# Substitutions in a minibinder against an ArsR family regulator

The binder covers a largely helical surface of an ArsR family transcriptional regulator from Hyphomonadaceae, where hydrophobic side chains lie beside a cluster of arginines. All structures and binding effects described here come from computation, not experiment.

Target sequence: MNDEIASSAFAALGHPNRIRVLRMLVRAGPDGLTVTSLRERLGVPATTFAHHLKALAEAKLVIQDKRGRELYSTANYPLIRDLASFLMVECCVDSACPPQIMETEKNLS

Starting binder, 75 residues: DDADELLAQIFYHLSKFIKGGSSKETRKTIKSLLKKLKKVRKGDDEVIEILDEAKEDPDELFALIALLTIIIIFQ

Computed backbone of the complex, before any changes:
């Protein structure tokens, strides 16, 4: 994972509503949620919601696919995992990474 | 809520840190935000243990952010 991809993903998470959207999708699992369900749960105007969802999709944190007439959003679990690994590698340059941090990462999977 | 606002600020500064390189000011800002997050999440023993380790070694800052991201997003 390169710095441009990681920086863009973290910039997209630089808004609390975008964090909340991503959390809802992570909790929903691989099936994801419809755009309508996400908006209802977040409780913001449609244009604001569309802006946040677009920013997440452009950063590849959210994947959208059409199922019949409904558009679904899912969390990009591989990217989220790669972002966590990217930060672990950056921390451990020139120093040993503490075992407790590595153990916590495993337990969250 | 307040945790999500703090996380958003941390992630914003992290994006700048990654792109623009390490700066003393950016590290200080992120460390301050992590201390605030600890106060908001003080009932979460796992988060508090991780944040207490971050206070002692600034080079572990990014690993702790990664673990907090995982814990908070996957809770």
């Amino acid at each position: 994972m390169n710095d441009e991809i990681a920086s863009s993903a973290f910039a997209a998470l630089g808004h609390p509503n975008r964090i909340r959207v991503l959390r809802m999708l992570v909790r929903a699992g691989p099936d994801g949620l419809t755009v309508t369900s996400l908006r209802e749960r977040l409780g913001v105007p449609a244009t604001t919601f569309a802006h946040h969802l677009k920013a997440l999709a452009e950063a590849k944190l959210v994947i959208q696919d059409k199922r019949g007439r409904e558009l679904y959003s899912t969390a990009n679990y591989p990217l989220i995992r790669d972002l966590a690994s990217f930060l672990m590698v950056e921390c451990c340059v020139d120093s040993a990474c503490p075992p407790q941090i590595m153990e916590t990462e495993k337990n969250l999977s | 809520d307040d945790a999500d606002e703090l996380l958003a600020q941390i992630f914003y500064h992290l994006s700048k840190f990654i792109k623009g390189g390490s700066s003393k000011e950016t590290r200080k800002t992120i460390k301050s935000l992590l201390k605030k997050l600890k106060k908001v999440r003080k009932g979460d023993d796992e988060v508090i243990e991780i944040l207490d380790e971050a206070k002692e070694d600034p080079d572990e800052l990014f690993a702790l952010i990664a673990l907090l991201t995982i814990i908070i997003i996957f809770q």

The binder's helix 1 lies along the target's N-terminal region, from Asp3 to Arg23. Its helix 4 covers the target's Ala84, Leu87 and Cys91, then reaches Val26 and Tyr77. Each round modifies the working design, meaning the best one so far.

## Round 1: A8Y/A66V/I73Y

With A8Y/A66V/I73Y, the predicted verdict is a large loss of binding. The binder's Ala8 originally nestles against target Gly14, His15 and Pro16, Ala66 against Ala84 and Leu87, and Ile73 against Val26. All three grow, so crowding is plausible, but the variant has no reliable placement to inspect.

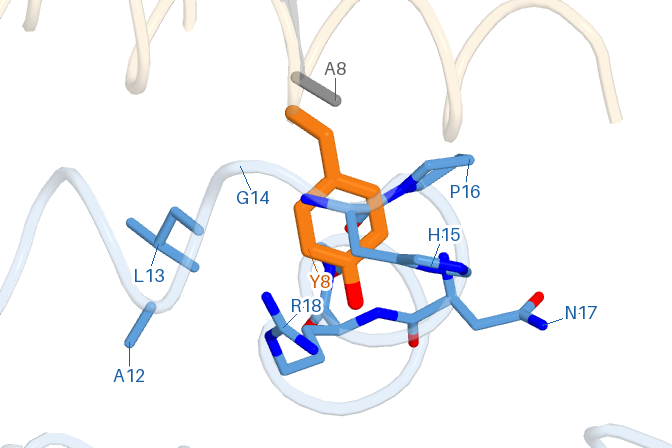
A8Y overlaid on the earlier pose near target Gly14, His15 and Pro16, with the old side chain gray, the new orange and target residues blue. Throughout, dashed lines are the polar contacts of just the one model drawn; the text follows the consensus of the predictions, so the two can differ.

## Round 2: D4N/L7D/F62Y

Relative to the working design, D4N/L7D/F62Y probably binds far worse, and its position on the target is uncertain. Asparagine lacks the charge that lets binder Asp4 form salt bridges with target Arg20 and Arg23. The other changes add polarity where Leu7 grazes target Ile19 and Phe62 meets Leu87 and Cys91. Any could contribute.

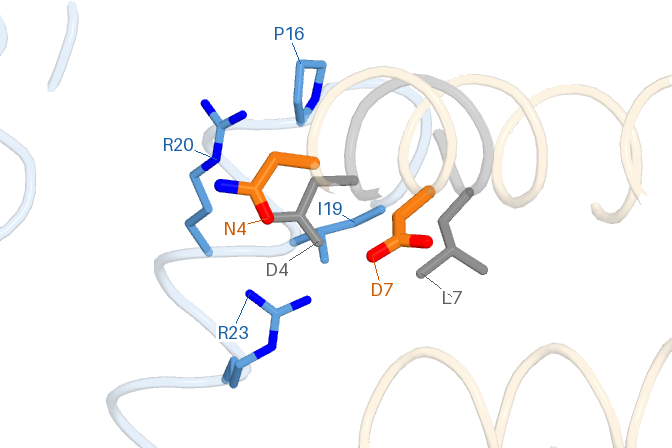
D4N and L7D overlaid on the earlier pose beside target Pro16, Ile19, Arg20 and Arg23.

## Round 3: L7Y/D59E/T69I

Versus the working design, L7Y/D59E/T69I is probably the stronger binder, and it is carried forward. Binder Ile69 reaches target Phe10, whereas threonine had no consistent partner. Tyr7 brushes target Ile19 and now Arg23, while Glu59 gives up aspartate's faint contacts. Elsewhere, binder Phe62 leaves target Cys91 and Ile70 leaves Ala84. The new hydrophobic contact at 69 is an attractive explanation, though it is not isolated.

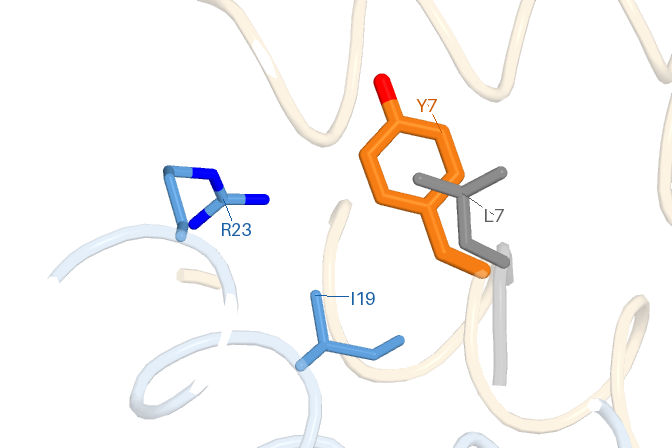
L7Y beside target Ile19 and Arg23.

## Round 4: L14E/E53V/I70V

Next to the working design, L14E/E53V/I70V is predicted to bind far worse, with no dependable docking arrangement. Binder Leu14 normally lies against target Phe10 and Leu87, a costly place to bury a carboxylate, making L14E my main suspect. Binder Glu53 only skims target Gln100, and Ile70 rests on Leu108.

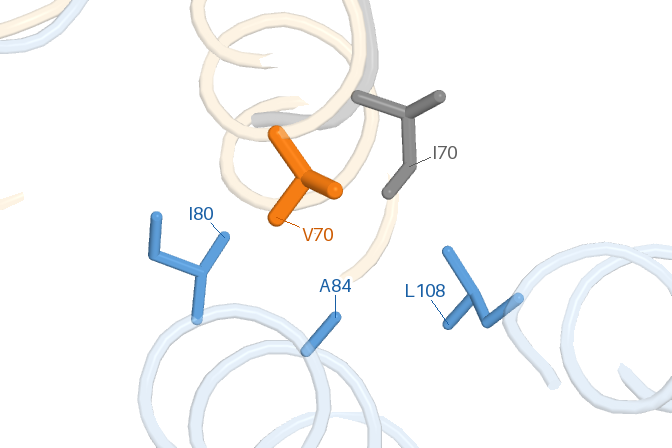
I70V overlaid on the earlier pose near target Ile80, Ala84 and Leu108.

## Round 5: A8E/E53Q/A63V

The binder with A8E/E53Q/A63V should bind much less tightly than the working design, and no trustworthy complex emerges. Glutamate brings bulk and charge to binder Ala8's close approach to target Gly14, which may leave room for neither. Valine also enlarges Ala63, beside target Cys91 and Ile101, while E53Q alters a marginal contact.

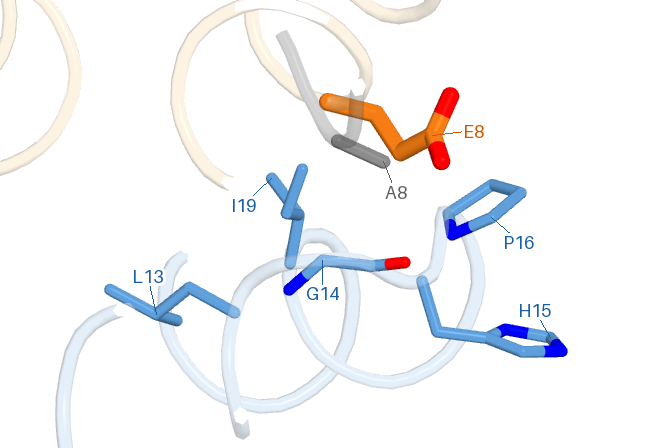
A8E beside target Leu13, Gly14, His15, Pro16 and Ile19.

## Round 6: L67K/I70E

When L67K/I70E is introduced, predicted binding improves, and this becomes the working design. Binder Leu67 and Ile70 had touched target Thr104 and Leu108; their charged replacements engage nothing consistently. Meanwhile, binder Phe62 gains target Glu90, Ile65 gains Leu87, and Ile73 gains Ile80. Perhaps helix 4 seats better once released from the target's C-terminal stretch, whose contacts appear dispensable.

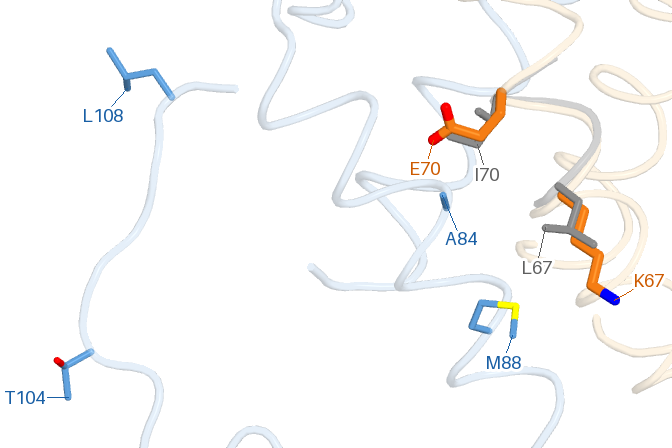
L67K and I70E with target Ala84, Met88, Thr104 and Leu108.

## Round 7: F62M/A63E/I72V

For F62M/A63E/I72V, the computed verdict is essentially no change, so the working design stays. Binder Met62 keeps target Leu87 and trades Glu90 for Cys91, while Glu63 loses alanine's contact with Met88. Val72 preserves the hydrogen bond to target Arg23, as expected for a backbone interaction. These positions seem tolerant, although opposing effects could cancel.

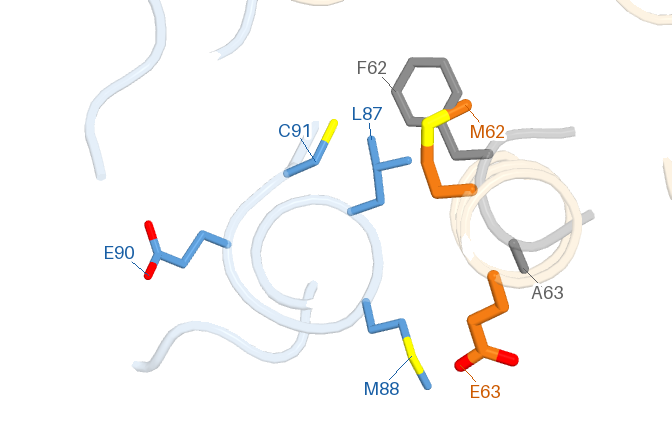
F62M and A63E near target Leu87, Met88, Glu90 and Cys91.

## Round 8: F11H/Y12H/I72L

Relative to the working design, F11H/Y12H/I72L probably binds far worse, and cannot be placed with confidence. Binder Phe11 sits among target Phe10, Leu13 and Ile19, a greasy site that should suit the smaller, polar histidine poorly. Binder Tyr12 has only glancing contacts and Ile72 bonds through its backbone, so I suspect F11H most.

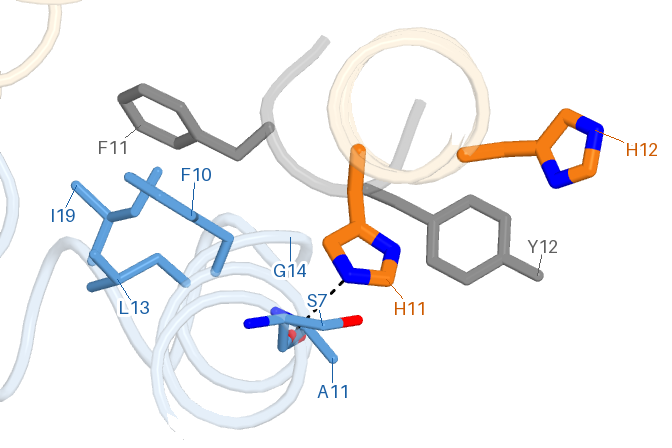
F11H and Y12H near target Ser7, Phe10, Leu13, Gly14 and Ile19.

## Round 9: F62Y/I73V/Q75E

Versus the working design, F62Y/I73V/Q75E is probably the weaker binder. Binder Gln75's backbone hydrogen bond to target Arg27 fades to a light touch with glutamate, despite the complementary charge. Tyr62 adds target Cys91, and Val73 adds Val26 while keeping Leu22 and Ile80. Losing the hydrogen bond may outweigh those additions, or tyrosine may itself be unfavorable.

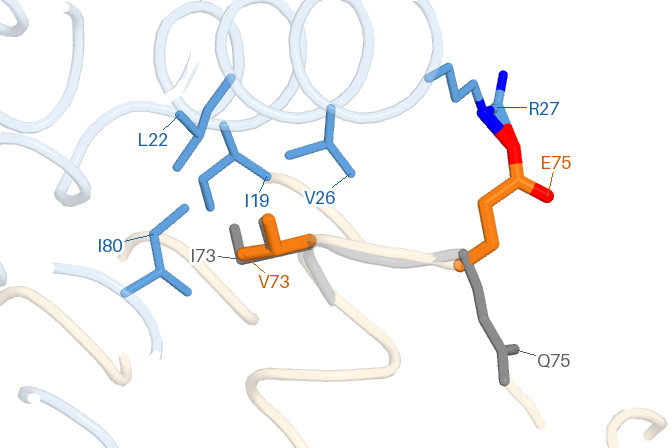
I73V and Q75E with target Leu22, Val26, Arg27 and Ile80.

## Round 10: D4Q/S15N/E59W

Next to the working design, D4Q/S15N/E59W binds far worse in the prediction. Binder Gln4 still touches target Pro16 and Arg20, but the salt bridges to Arg20 and Arg23 disappear. Asn15 hydrogen-bonds to target Ser7 but fits against it less closely than serine, and binder Ile18 loses target Asp3. New contacts, including binder Trp59 with target Ser95, do not compensate. Together with round 2, this suggests that position 4's charge matters.

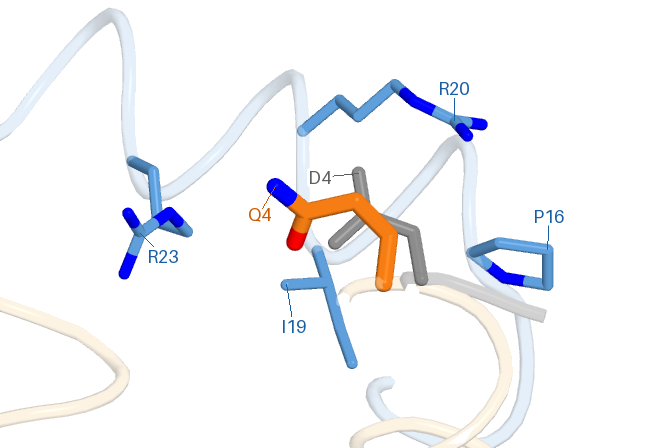
D4Q beside target Pro16, Ile19, Arg20 and Arg23.

## Round 11: D2Y/F11D/L14N

The D2Y/F11D/L14N variant should bind much more weakly than the working design, and its orientation is unresolved. Binder Asp2 is peripheral, just reaching target Arg20. Phe11 and Leu14, however, both cover target Phe10, and making them small and polar presumably dismantles the hydrophobic center of the interface.

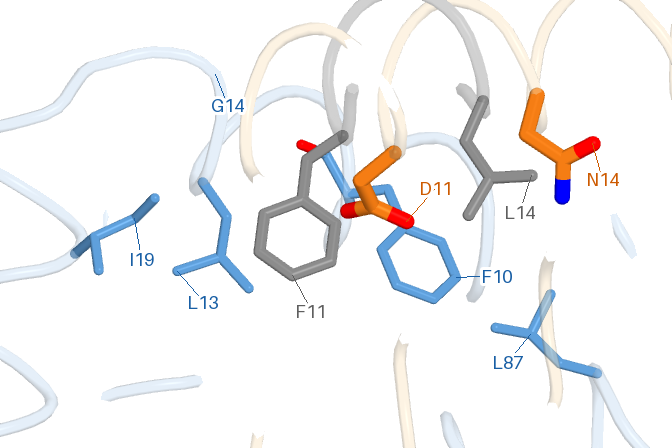
F11D and L14N overlaid on the earlier pose near target Phe10, Leu13, Ile19 and Leu87.

## Round 12: I69T/F74V

When I69T/F74V is introduced, modelled binding declines. Binder Ile69 rests on target Phe10 and Ala84, whereas threonine only grazes Phe10 and Leu87. Phe74 spans target Val26, Tyr77 and Ile80, but valine loses Tyr77 and scarcely reaches the others. Binder Ala66 also slips off target Ala84. Both substitutions remove hydrophobic bulk, which likely explains the decline.

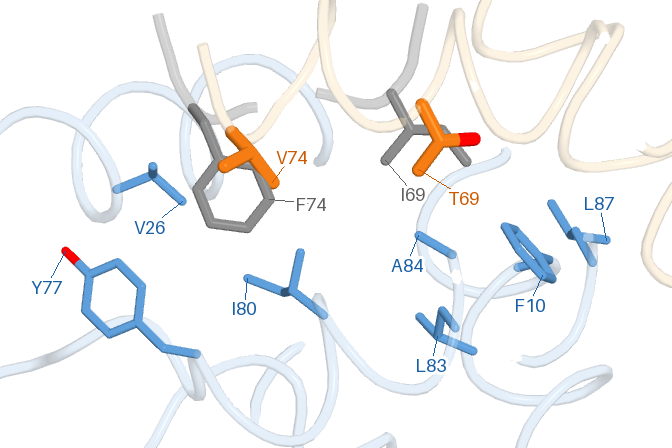
F74V and I69T with target Phe10, Val26, Tyr77, Ile80, Ala84 and Leu87.

## Round 13: E59Q/F62Y/A66W

With E59Q/F62Y/A66W, the predicted verdict is impaired binding. Binder Gln59 keeps target Cys91, which Tyr62 again picks up. Trp66, for all its size, retains target Ala84 and Leu87 but loses Met88, and binder Ile73 shifts from target Ile80 to Val26. The indole may nudge helix 4 out of place, though F62Y is also shared with other losing variants.

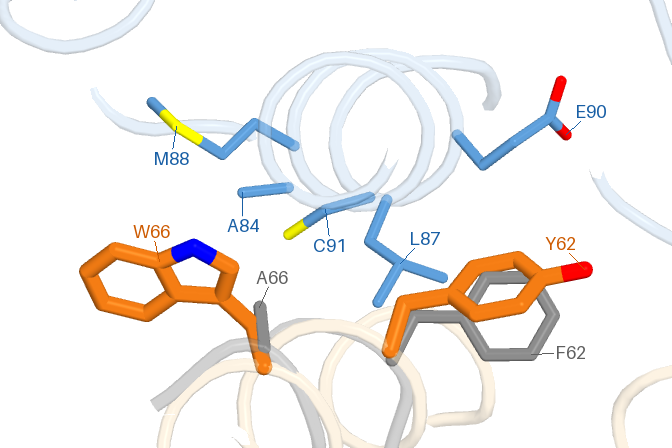
A66W and F62Y near target Ala84, Leu87, Met88, Glu90 and Cys91.

## Round 14: A8V/F11K

Relative to the working design, A8V/F11K probably binds far worse, yielding no credible binding geometry. Valine adds a branch where binder Ala8 hugs target Gly14 to Pro16, and lysine brings charge to Phe11's hydrophobic site. Either could be enough.

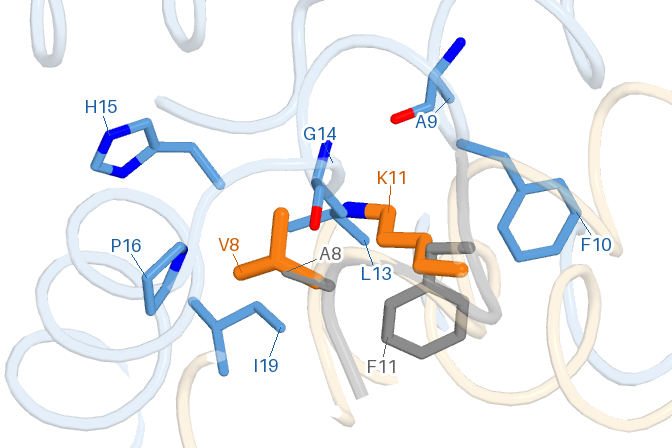
A8V and F11K overlaid on the earlier pose near target Phe10, Leu13, Gly14, Pro16 and Ile19.

## Round 15: F11Y/E59L

Versus the working design, F11Y/E59L is probably a much weaker binder. Binder Tyr11 still meets target Phe10, Leu13 and Ile19, Leu59 still meets Cys91, and Ile73 even gains Val26. The contacts do not explain the loss. A buried hydroxyl at 11 would fit the other polar replacements there, but E59L cannot be excluded.

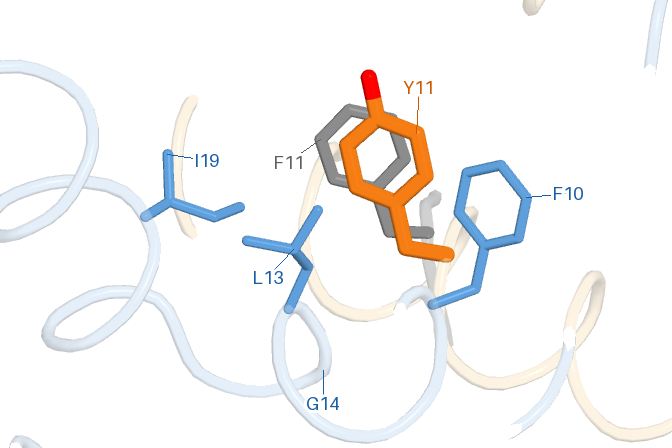
F11Y among target Phe10, Leu13, Gly14 and Ile19.

## Round 16: D1S/F17L/F62K

Next to the working design, D1S/F17L/F62K is predicted to bind better, and it is kept. Binder Ser1 now brushes target Arg20, while position 17 stays off the interface. Lys62 retains target Leu87 but loses phenylalanine's contact with Glu90, and binder Ile65 leaves Leu87. These contacts offer no clear explanation. Lysine might ease repulsion between binder Glu59 and target Glu90 and Asp94, though it forms no salt bridge.

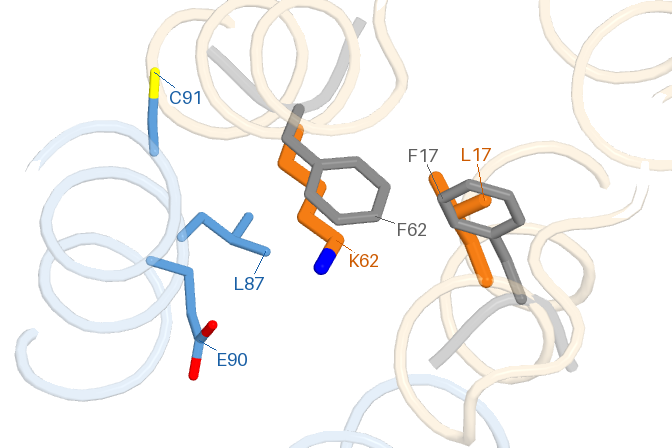
F62K near target Leu87, Glu90 and Cys91.

## The resulting design

The best design carries D1S/L7Y/F17L/D59E/F62K/L67K/T69I/I70E, accumulated in rounds 3, 6 and 16. Its interface is modelled with confidence, and its predicted binding is far better than that of the starting binder.

Final sequence: SDADELYAQIFYHLSKLIKGGSSKETRKTIKSLLKKLKKVRKGDDEVIEILDEAKEDPEELKALIAKLIEIIIFQ

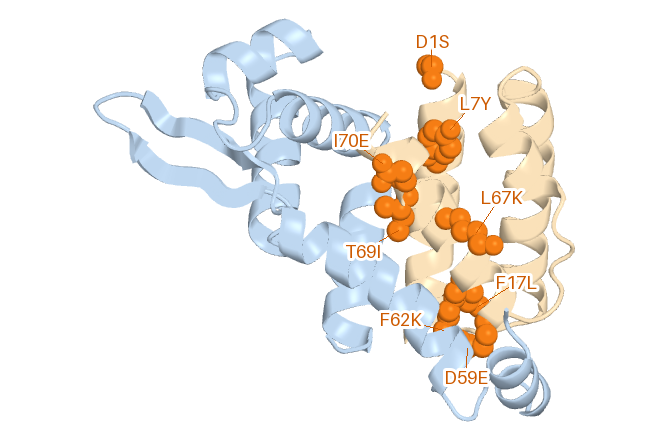
The final complex, with the target pale blue, the binder pale orange and side chains that differ from the start as orange spheres.

## What this target wants from a binder

Because substitutions came in groups, preferences at single positions are inferences. On binder helix 1, the predictions favor an acid at 4 for target Arg20 and Arg23, a small alanine at 8 against Gly14 to Pro16, and Phe11 and Leu14 over Phe10. Ser15, Ile18 and Lys19 complete this face, bonding to target Ser7, covering Phe86 and pairing with Glu4, respectively.

On helix 4, they favor a small residue at 66 against target Leu87, isoleucine at 69 against Phe10, and a large aromatic at 74 across Val26, Tyr77 and Ile80. The backbone at binder positions 72 and 75 should stay within hydrogen-bonding reach of target Arg23 and Arg27. Positions 62, 67 and 70 accept charged side chains.

The changes the predictions argue against are neutralizing the binder's Asp4, enlarging Ala8 or Ala66, shrinking Ile69 and Phe74, using tyrosine at 62, and putting polar groups at 11 or 14.